Scientist: The target is Rpo4, a subunit of the DNA-directed RNA polymerase of Thermoprotei, or possibly one domain of it: MSTELDAEILEEKHIPNPIAKELLEKVVRVLEISGYTPTMLIHKTLDYLRKYSKMSSDRANALDRELQAFNLKPETRIMIINICPETLDELRTLLVLEERIIETEEAEKILDIAKKYCFE

The starting design is a 91-residue minibinder: GEESSSAEAFFEDLAQVLKFLAVAIARELRSEDPDVELLRRLFVYFADGFDIWLEFAKYFRKGPKSAIDPLSKLVKILKYFIKLVEEKKKR

In silico complex, binder last:
């Protein structure tokens, strides 16, 4: 398979786990229809994604869009979606990735939005 | 799949999740009244994630042996802690 096609995908290389789950489920279906048995790694990864992803891909995209309003780095937004922090302390652990001070009021707004998509 | 760069990104993001879980475990262990059930769930989460992280590490063969050896020791230590927590829970 061509690495040039993989290079075009690189611009979207980091994706939240709920979206990765959806993509991997589609890949598995294609492989099985084509007569291939998915590898152990694929099965384990899909099991992990099913167990720990906490929202649909549509909700993950919506949360990502809302988090962009806070000028958060892509890696921070992905971690918020993957972890679904429940407390300000958990969120602050993730906000270390920002390498800047985020005031408590702003952090509380981010947490409220994350909890809306993660748990409601 | 054939999307090796996307798989590398997942591997990197998974490492971040493992770091978060390690911090959460350490924080809970140092608290005045550790929540044993929370610790058990955190250890299980970490174990599940680390298991596939290790498979990705083998798959890529990008980690030099010097990086793989310390990570293997970390896995051994964490599996031991998980076993201790599970044994305490059954008692």
């Amino acid at each position: 398979m061509s690495t040039e096609l993989d290079a075009e995908i690189l611009e979207e290389k980091h994706i939240p786990n709920p979206i990765a789950k959806e993509l991997l489920e589609k890949v598995v279906r294609v492989l099985e229809i084509s007569g291939y048995t998915p590898t152990m790694l694929i099965h384990k990864t899909l099991d992990y994604l099913r167990k720990y992803s906490k929202m649909s891909s549509d909700r993950a995209n919506a949360l990502d869009r809302e988090l962009q309003a806070f000028n958060l780095k892509p890696e921070t937004r992905i971690m918020i979606i993957n972890i679904c922090p429940e407390t300000l302390d958990e969120l602050r652990t993730l906000l270390v990735l920002e390498e800047r001070i985020i005031e408590t009021e702003e952090a509380e707004k981010i947490l409220d939005i994350a909890k809306k998509y993660c748990f409601e | 799949g054939e999307e090796s760069s996307s798989a590398e990104a997942f591997f990197e993001d998974l490492a971040q999740v493992l770091k978060f879980l390690a911090v959460a475990i350490a924080r809970e262990l140092r608290s005045e009244d550790p929540d044993v059930e929370l610790l058990r769930r955190l250890f299980v989460y970490f174990a599940d994630g680390f298991d596939i992280w290790l498979e990705f590490a083998k798959y890529f063969r990008k980690g030099p042996k010097s990086a793989i050896d310390p990570l293997s020791k970390l896995v051994k230590i964490l599996k031991y802690f998980i076993k201790l927590v599970e044994e305490k829970k059954k008692r």

How does it sit?

Colleague: Two helices make the contacts. On the first, D13 hydrogen-bonds to target H14, F20 rests against target I83, E90, T93 and L94, and R27 hydrogen-bonds to target T93. The second lies along target L41, K44, Y48 and Y52, with D48 forming a salt bridge to target K51. All structures and effects on binding here come from computation, not measurement.

Scientist: The first step is D13S with a change at I52, which lies against target K44 and Y48: D13→S + I52→L.

Colleague: The prediction hardly moves, so the starting design remains the current lead. S13 trades the bond to target H14 for one to the backbone of I15, while L52 keeps the old contacts and adds target T45. The substitutions may be neutral or may cancel.

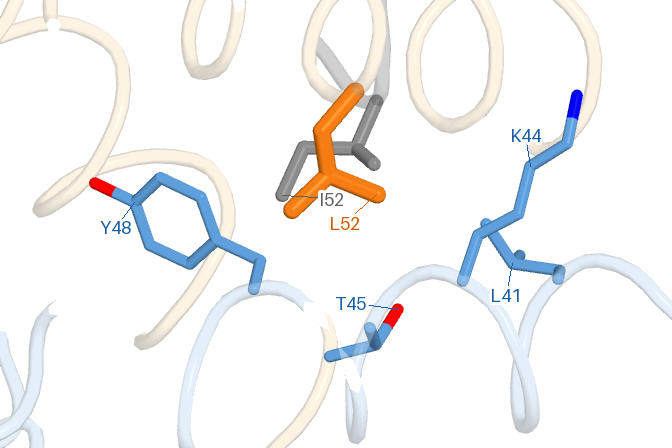
I52→L beside target L41, K44, T45 and Y48, with the old side chain gray, the new one orange and target residues blue. Only one of the repeated predictions is pictured each time, with dashes for its possible hydrogen bonds; the text follows the consensus of the predictions, so the two can differ.

Scientist: What about F20→S + Y45→M? F20 covers the patch around target I83, and Y45 leans on target Y48 and Y52.

Colleague: That comes out behind in the prediction, with no reliable placement of the binder. Removing both rings probably costs too much packing, though their shares can't be separated.

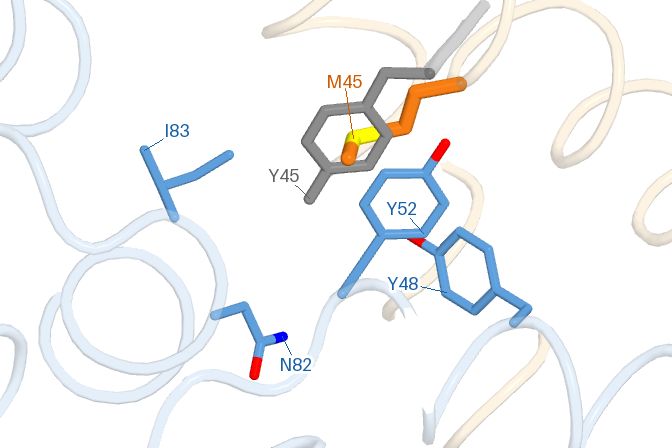
Y45→M laid onto the earlier pose, near target Y48, Y52, N82 and I83.

Scientist: Take V17→T + G49→T. V17 sits against target M79 and I83, and G49 only grazes target Y48.

Colleague: The modelled interaction gets stronger, making this the current lead. T17 contacts the target only lightly, but T49 both packs against target Y48 and hydrogen-bonds to it. Filling the space beside that tyrosine is a plausible cause, although neither substitution appears alone.

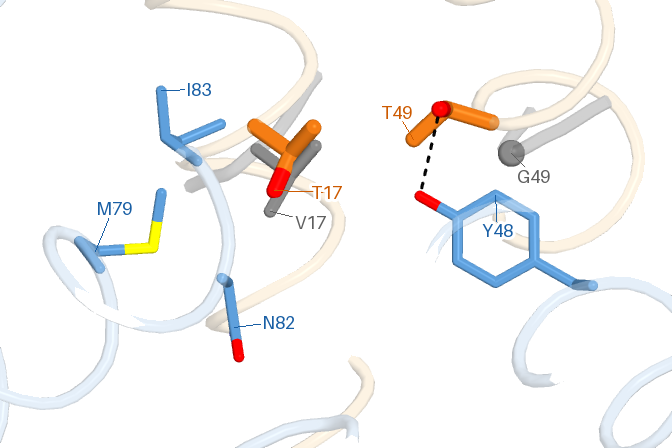
V17→T + G49→T with target Y48, M79, N82 and I83.

Scientist: E55 now has a salt bridge to target K44. What does E55→S do?

Colleague: It finishes about level in the prediction and isn't kept. S55 hydrogen-bonds to that lysine and binder D51 takes over the salt bridge, which may compensate.

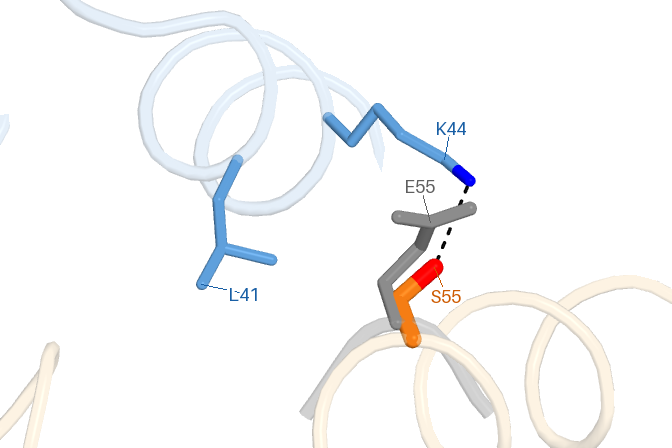
E55→S near target L41 and K44.

Scientist: And S6→L + R27→Y? S6 brushes target I9 and K13, while R27 bonds to target T93.

Colleague: The modelled interaction weakens. The binder shifts, with L6 against target V27 and Y27 against target T93 and V96. These contacts may not repay the lost hydrogen bond and F20's departure from target I83.

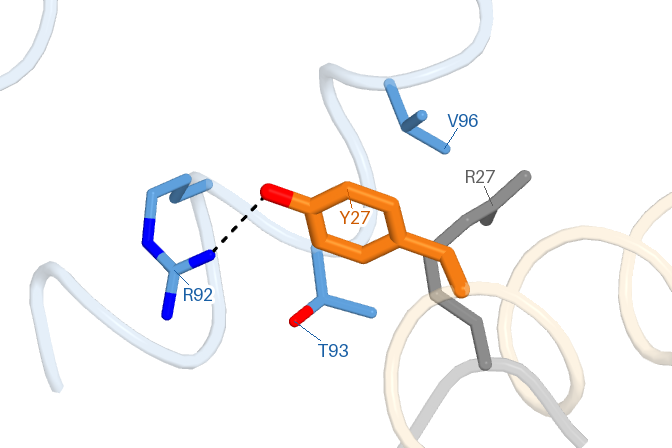
R27→Y near target R92, T93 and V96, with the old binder laid onto the new pose.

Scientist: I52 nestles against target K44, T45 and Y48. How does I52→F fare?

Colleague: It falls far behind in the prediction. The ring touches the same residues, but the binder moves, F10 leaves target T45, and E55 loses its salt bridge. Phenylalanine seems too bulky for this spot.

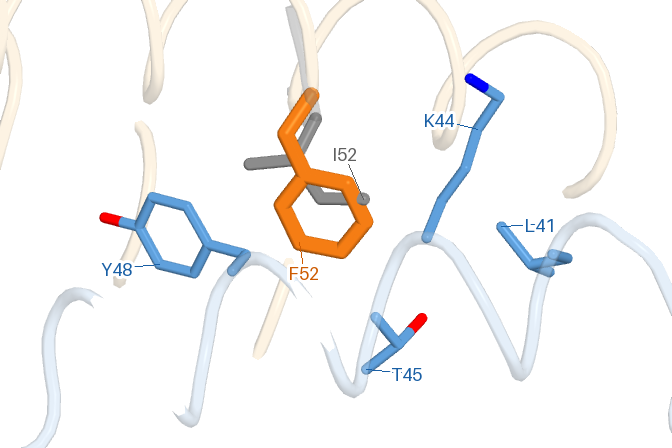
I52→F among target L41, K44, T45 and Y48.

Scientist: Y45→F removes just the hydroxyl from a ring resting on target Y52. What happens?

Colleague: The modelled interaction gets weaker. The pose shifts and F45 has no stable contact. The hydroxyl apparently helps seat the ring, though the old packing contact doesn't explain how.

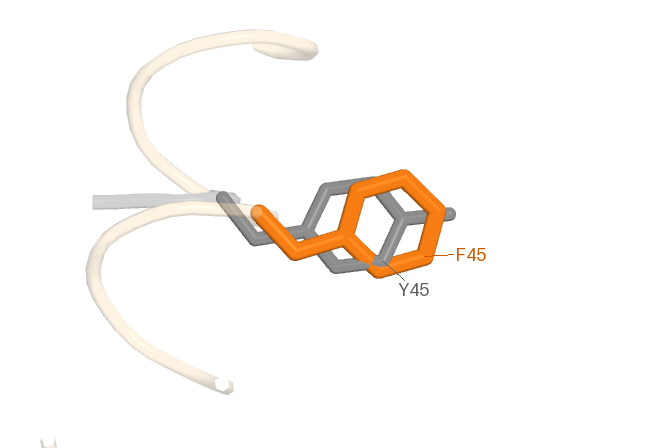
Y45→F with the old binder laid onto the new pose and no target residue close enough to draw.

Scientist: Next is L14→N + R27→Q. L14 lies on target Y48, and R27 still bonds to target T93.

Colleague: The pair comes out behind in the prediction. N14 scarcely reaches the tyrosine, and Q27 holds no lasting contact. Losing either the hydrophobic cover or arginine's reach could be responsible.

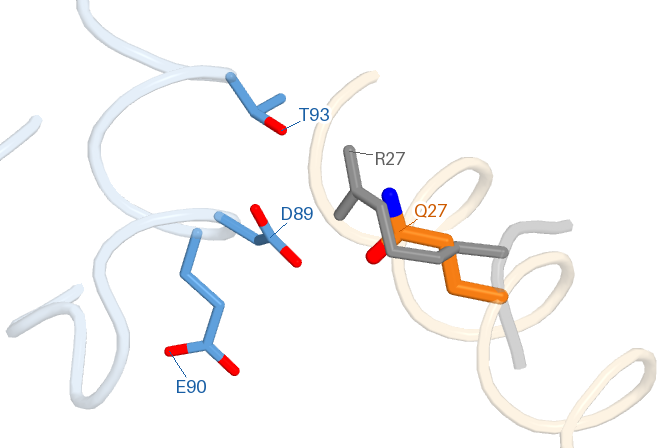
R27→Q near target D89, E90 and T93.

Scientist: Consider F10→I + F56→I. F10 meets target T45 and L49, and F56 meets target L41.

Colleague: The modelled interaction gets much weaker, and no trustworthy pose emerges. Isoleucine is hydrophobic too, so at least one site probably needs the ring's size or shape.

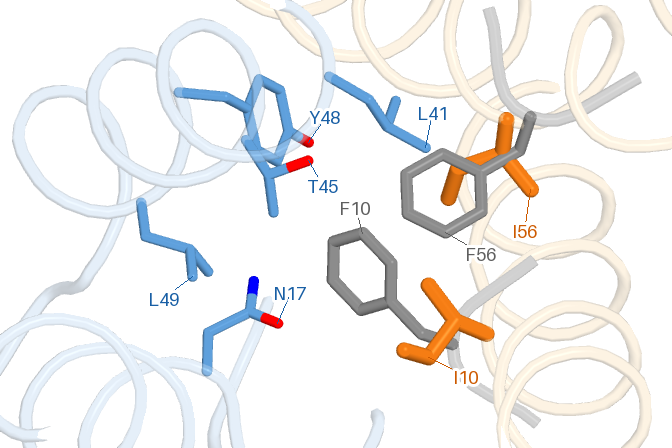
F10→I + F56→I laid onto the earlier pose, with target N17, L41, T45, Y48 and L49.

Scientist: What of D48→N + T49→K? D48 engages target K51 and Y52, and T49 bonds to target Y48.

Colleague: That ends up behind in the prediction. The binder adopts a different pose where neither new residue holds a contact. Asparagine cannot form the salt bridge, and lysine may be too long beside the tyrosine or unwelcome near target K51.

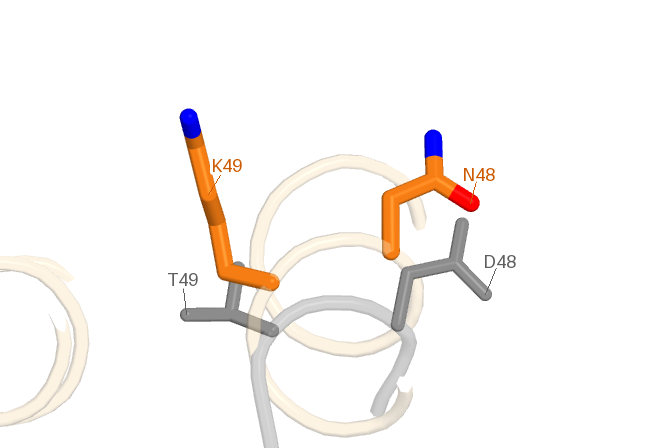
D48→N + T49→K with the old binder laid onto the new pose and no target residue close enough to draw.

Scientist: K62 is in a loop, with no regular target contact. What about K62→E?

Colleague: The modelled interaction becomes far weaker. E62 makes no stable contact either, yet the binder shifts and loses packing on target K13 and H14. The contacts don't explain so large an effect.

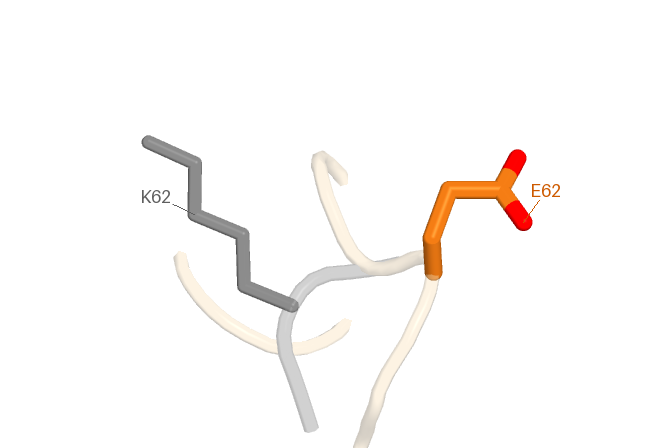
K62→E with the old binder laid onto the new pose and no target residue close enough to draw.

Scientist: Now D13→S alone, where the aspartate bonds to and rests on target H14?

Colleague: It comes out ahead in the prediction and becomes the current lead. The pose shifts, and S13 packs against target H14 and I15 while hydrogen-bonding to the backbone of target K13 and I15. A smaller residue likely lets the helix approach this loop. Its earlier pairing with I52→L was level, but that was on a different background.

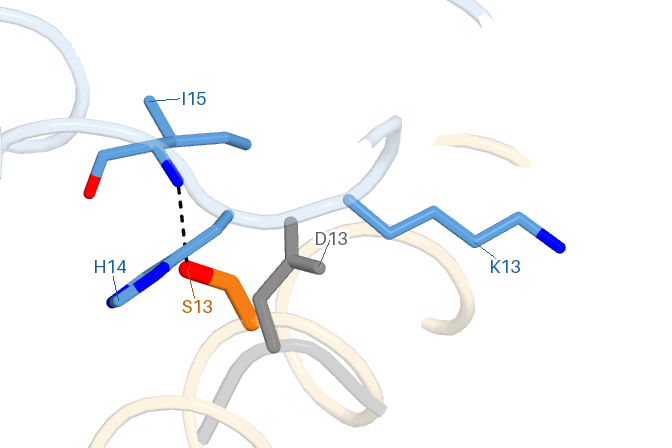
D13→S beside target K13, H14 and I15, with the old binder laid onto the new pose.

Scientist: Then Q16→K + L38→F? Q16 now touches target H14, and L38 touches target E90 and T93.

Colleague: The modelled interaction strengthens, and both enter the current lead. K16 stays on the histidine, while F38 extends to target I83. Binder R41 gains a salt bridge to target E86, although binder D35 now sits near the like-charged target E90. Broader packing and added positive charge may both suit this acidic target.

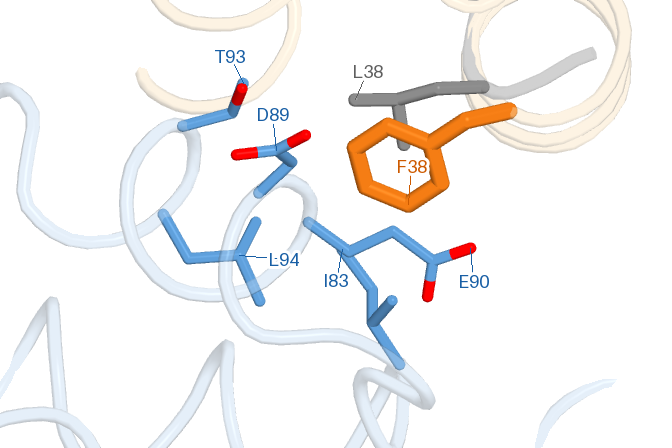
L38→F with target I83, D89, E90, T93 and L94.

Scientist: How about V23→K + T49→S? V23 lies against target V96, and T49 against target Y48.

Colleague: The prediction is essentially unchanged, so the current lead stands. K23 reaches target V96 and L97, and S49 keeps both packing and bond to the tyrosine. A small hydroxyl-bearing residue may be enough there.

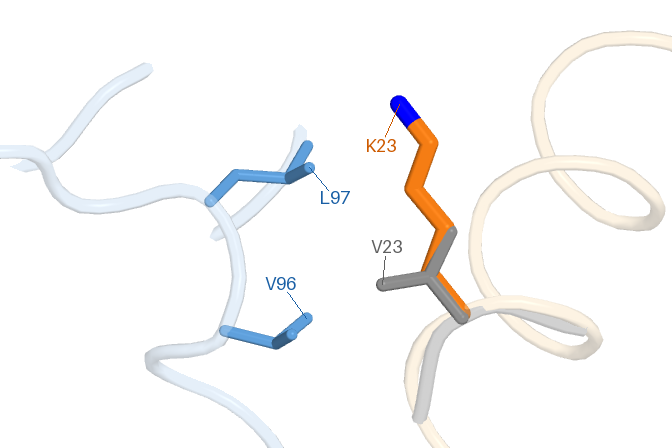
V23→K near target V96 and L97.

Scientist: A24 only skims target T93 and V96. What does A24→I do?

Colleague: It comes out ahead in the prediction and is carried forward. I24 settles against target M79, L94 and L97, apparently filling a hydrophobic hollow that alanine couldn't reach. Meanwhile, F20 leaves target L94 and gains target H14.

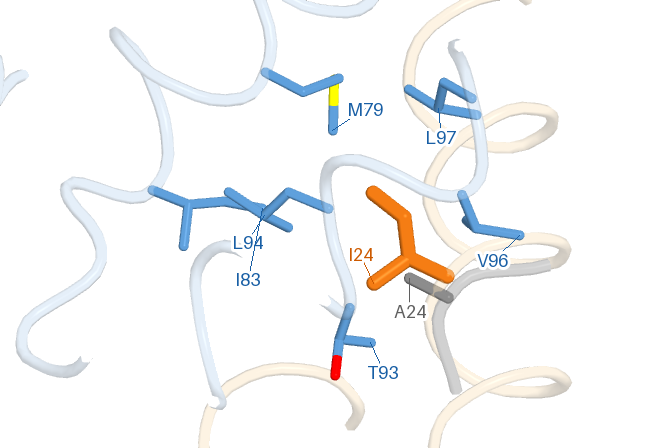
A24→I among target M79, I83, T93, L94, V96 and L97.

Scientist: And T17→D + R27→L? T17 now bonds to target H14, and R27 lies along target T93 and V96.

Colleague: The modelled interaction gets weaker. Both new residues keep those contacts, though K16 loses target E12. Burying a negative charge or removing a positive one may be costly, but the contacts don't settle it.

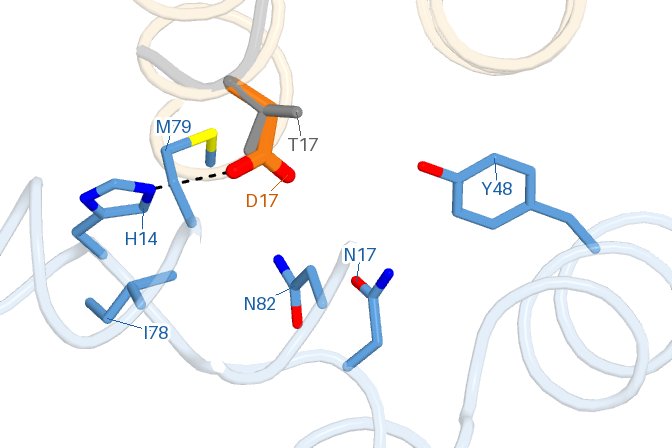
T17→D with target H14, N17, Y48, I78, M79 and N82.

Scientist: What about A22→I, where the alanine has no consistent target contact?

Colleague: It makes no real difference in the prediction and isn't kept. I22 has no steady partner either, so it probably points away from the interface.

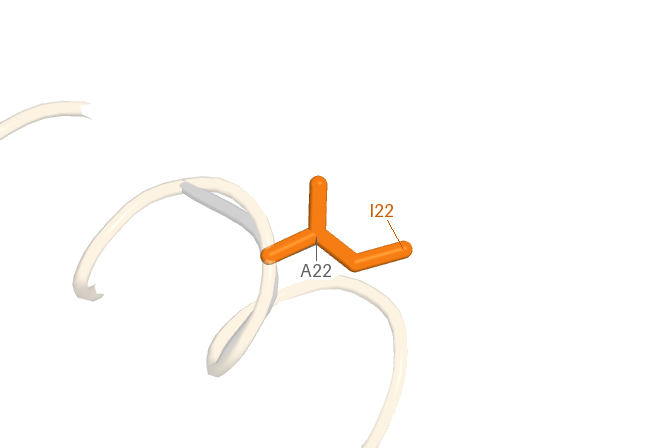
A22→I, with no target residue close enough to draw.

Scientist: Which design is best overall?

Colleague: The one carrying D13→S + Q16→K + V17→T + A24→I + L38→F + G49→T, which is far ahead of the start in the prediction and has a confidently modelled interface: GEESSSAEAFFESLAKTLKFLAVIIARELRSEDPDVEFLRRLFVYFADTFDIWLEFAKYFRKGPKSAIDPLSKLVKILKYFIKLVEEKKKR

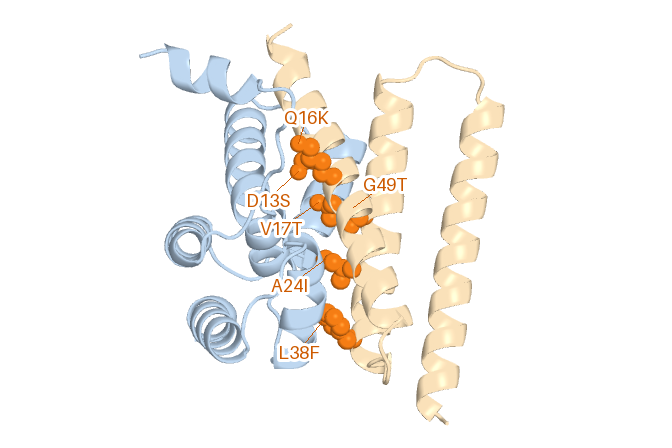
The final complex, with the target pale blue, the binder pale orange and side chains that differ from the start as orange spheres.

Scientist: So what does this target want from a binder?

Colleague: The predictions favor a small polar residue at binder position 13, against the target's K13–I15 loop, and hydrophobic bulk at 24, against target M79, L94 and L97. Along the target's K44–Y52 stretch, they favor a medium aliphatic residue at 52 and tyrosine at 45, which in the final model hydrogen-bonds to target N17 and N82.

Paired substitutions give less certain support for rings at binder positions 10, 20, 38 and 56, leucine at 14, lysine at 16, threonine at 17, arginine at 27, aspartate at 48 facing target K51, and threonine or serine at 49 beside target Y48. The predictions argue against crowding position 52 with a ring, removing the hydroxyl at 45, stripping out interface aromatics, or reversing the charge at 62.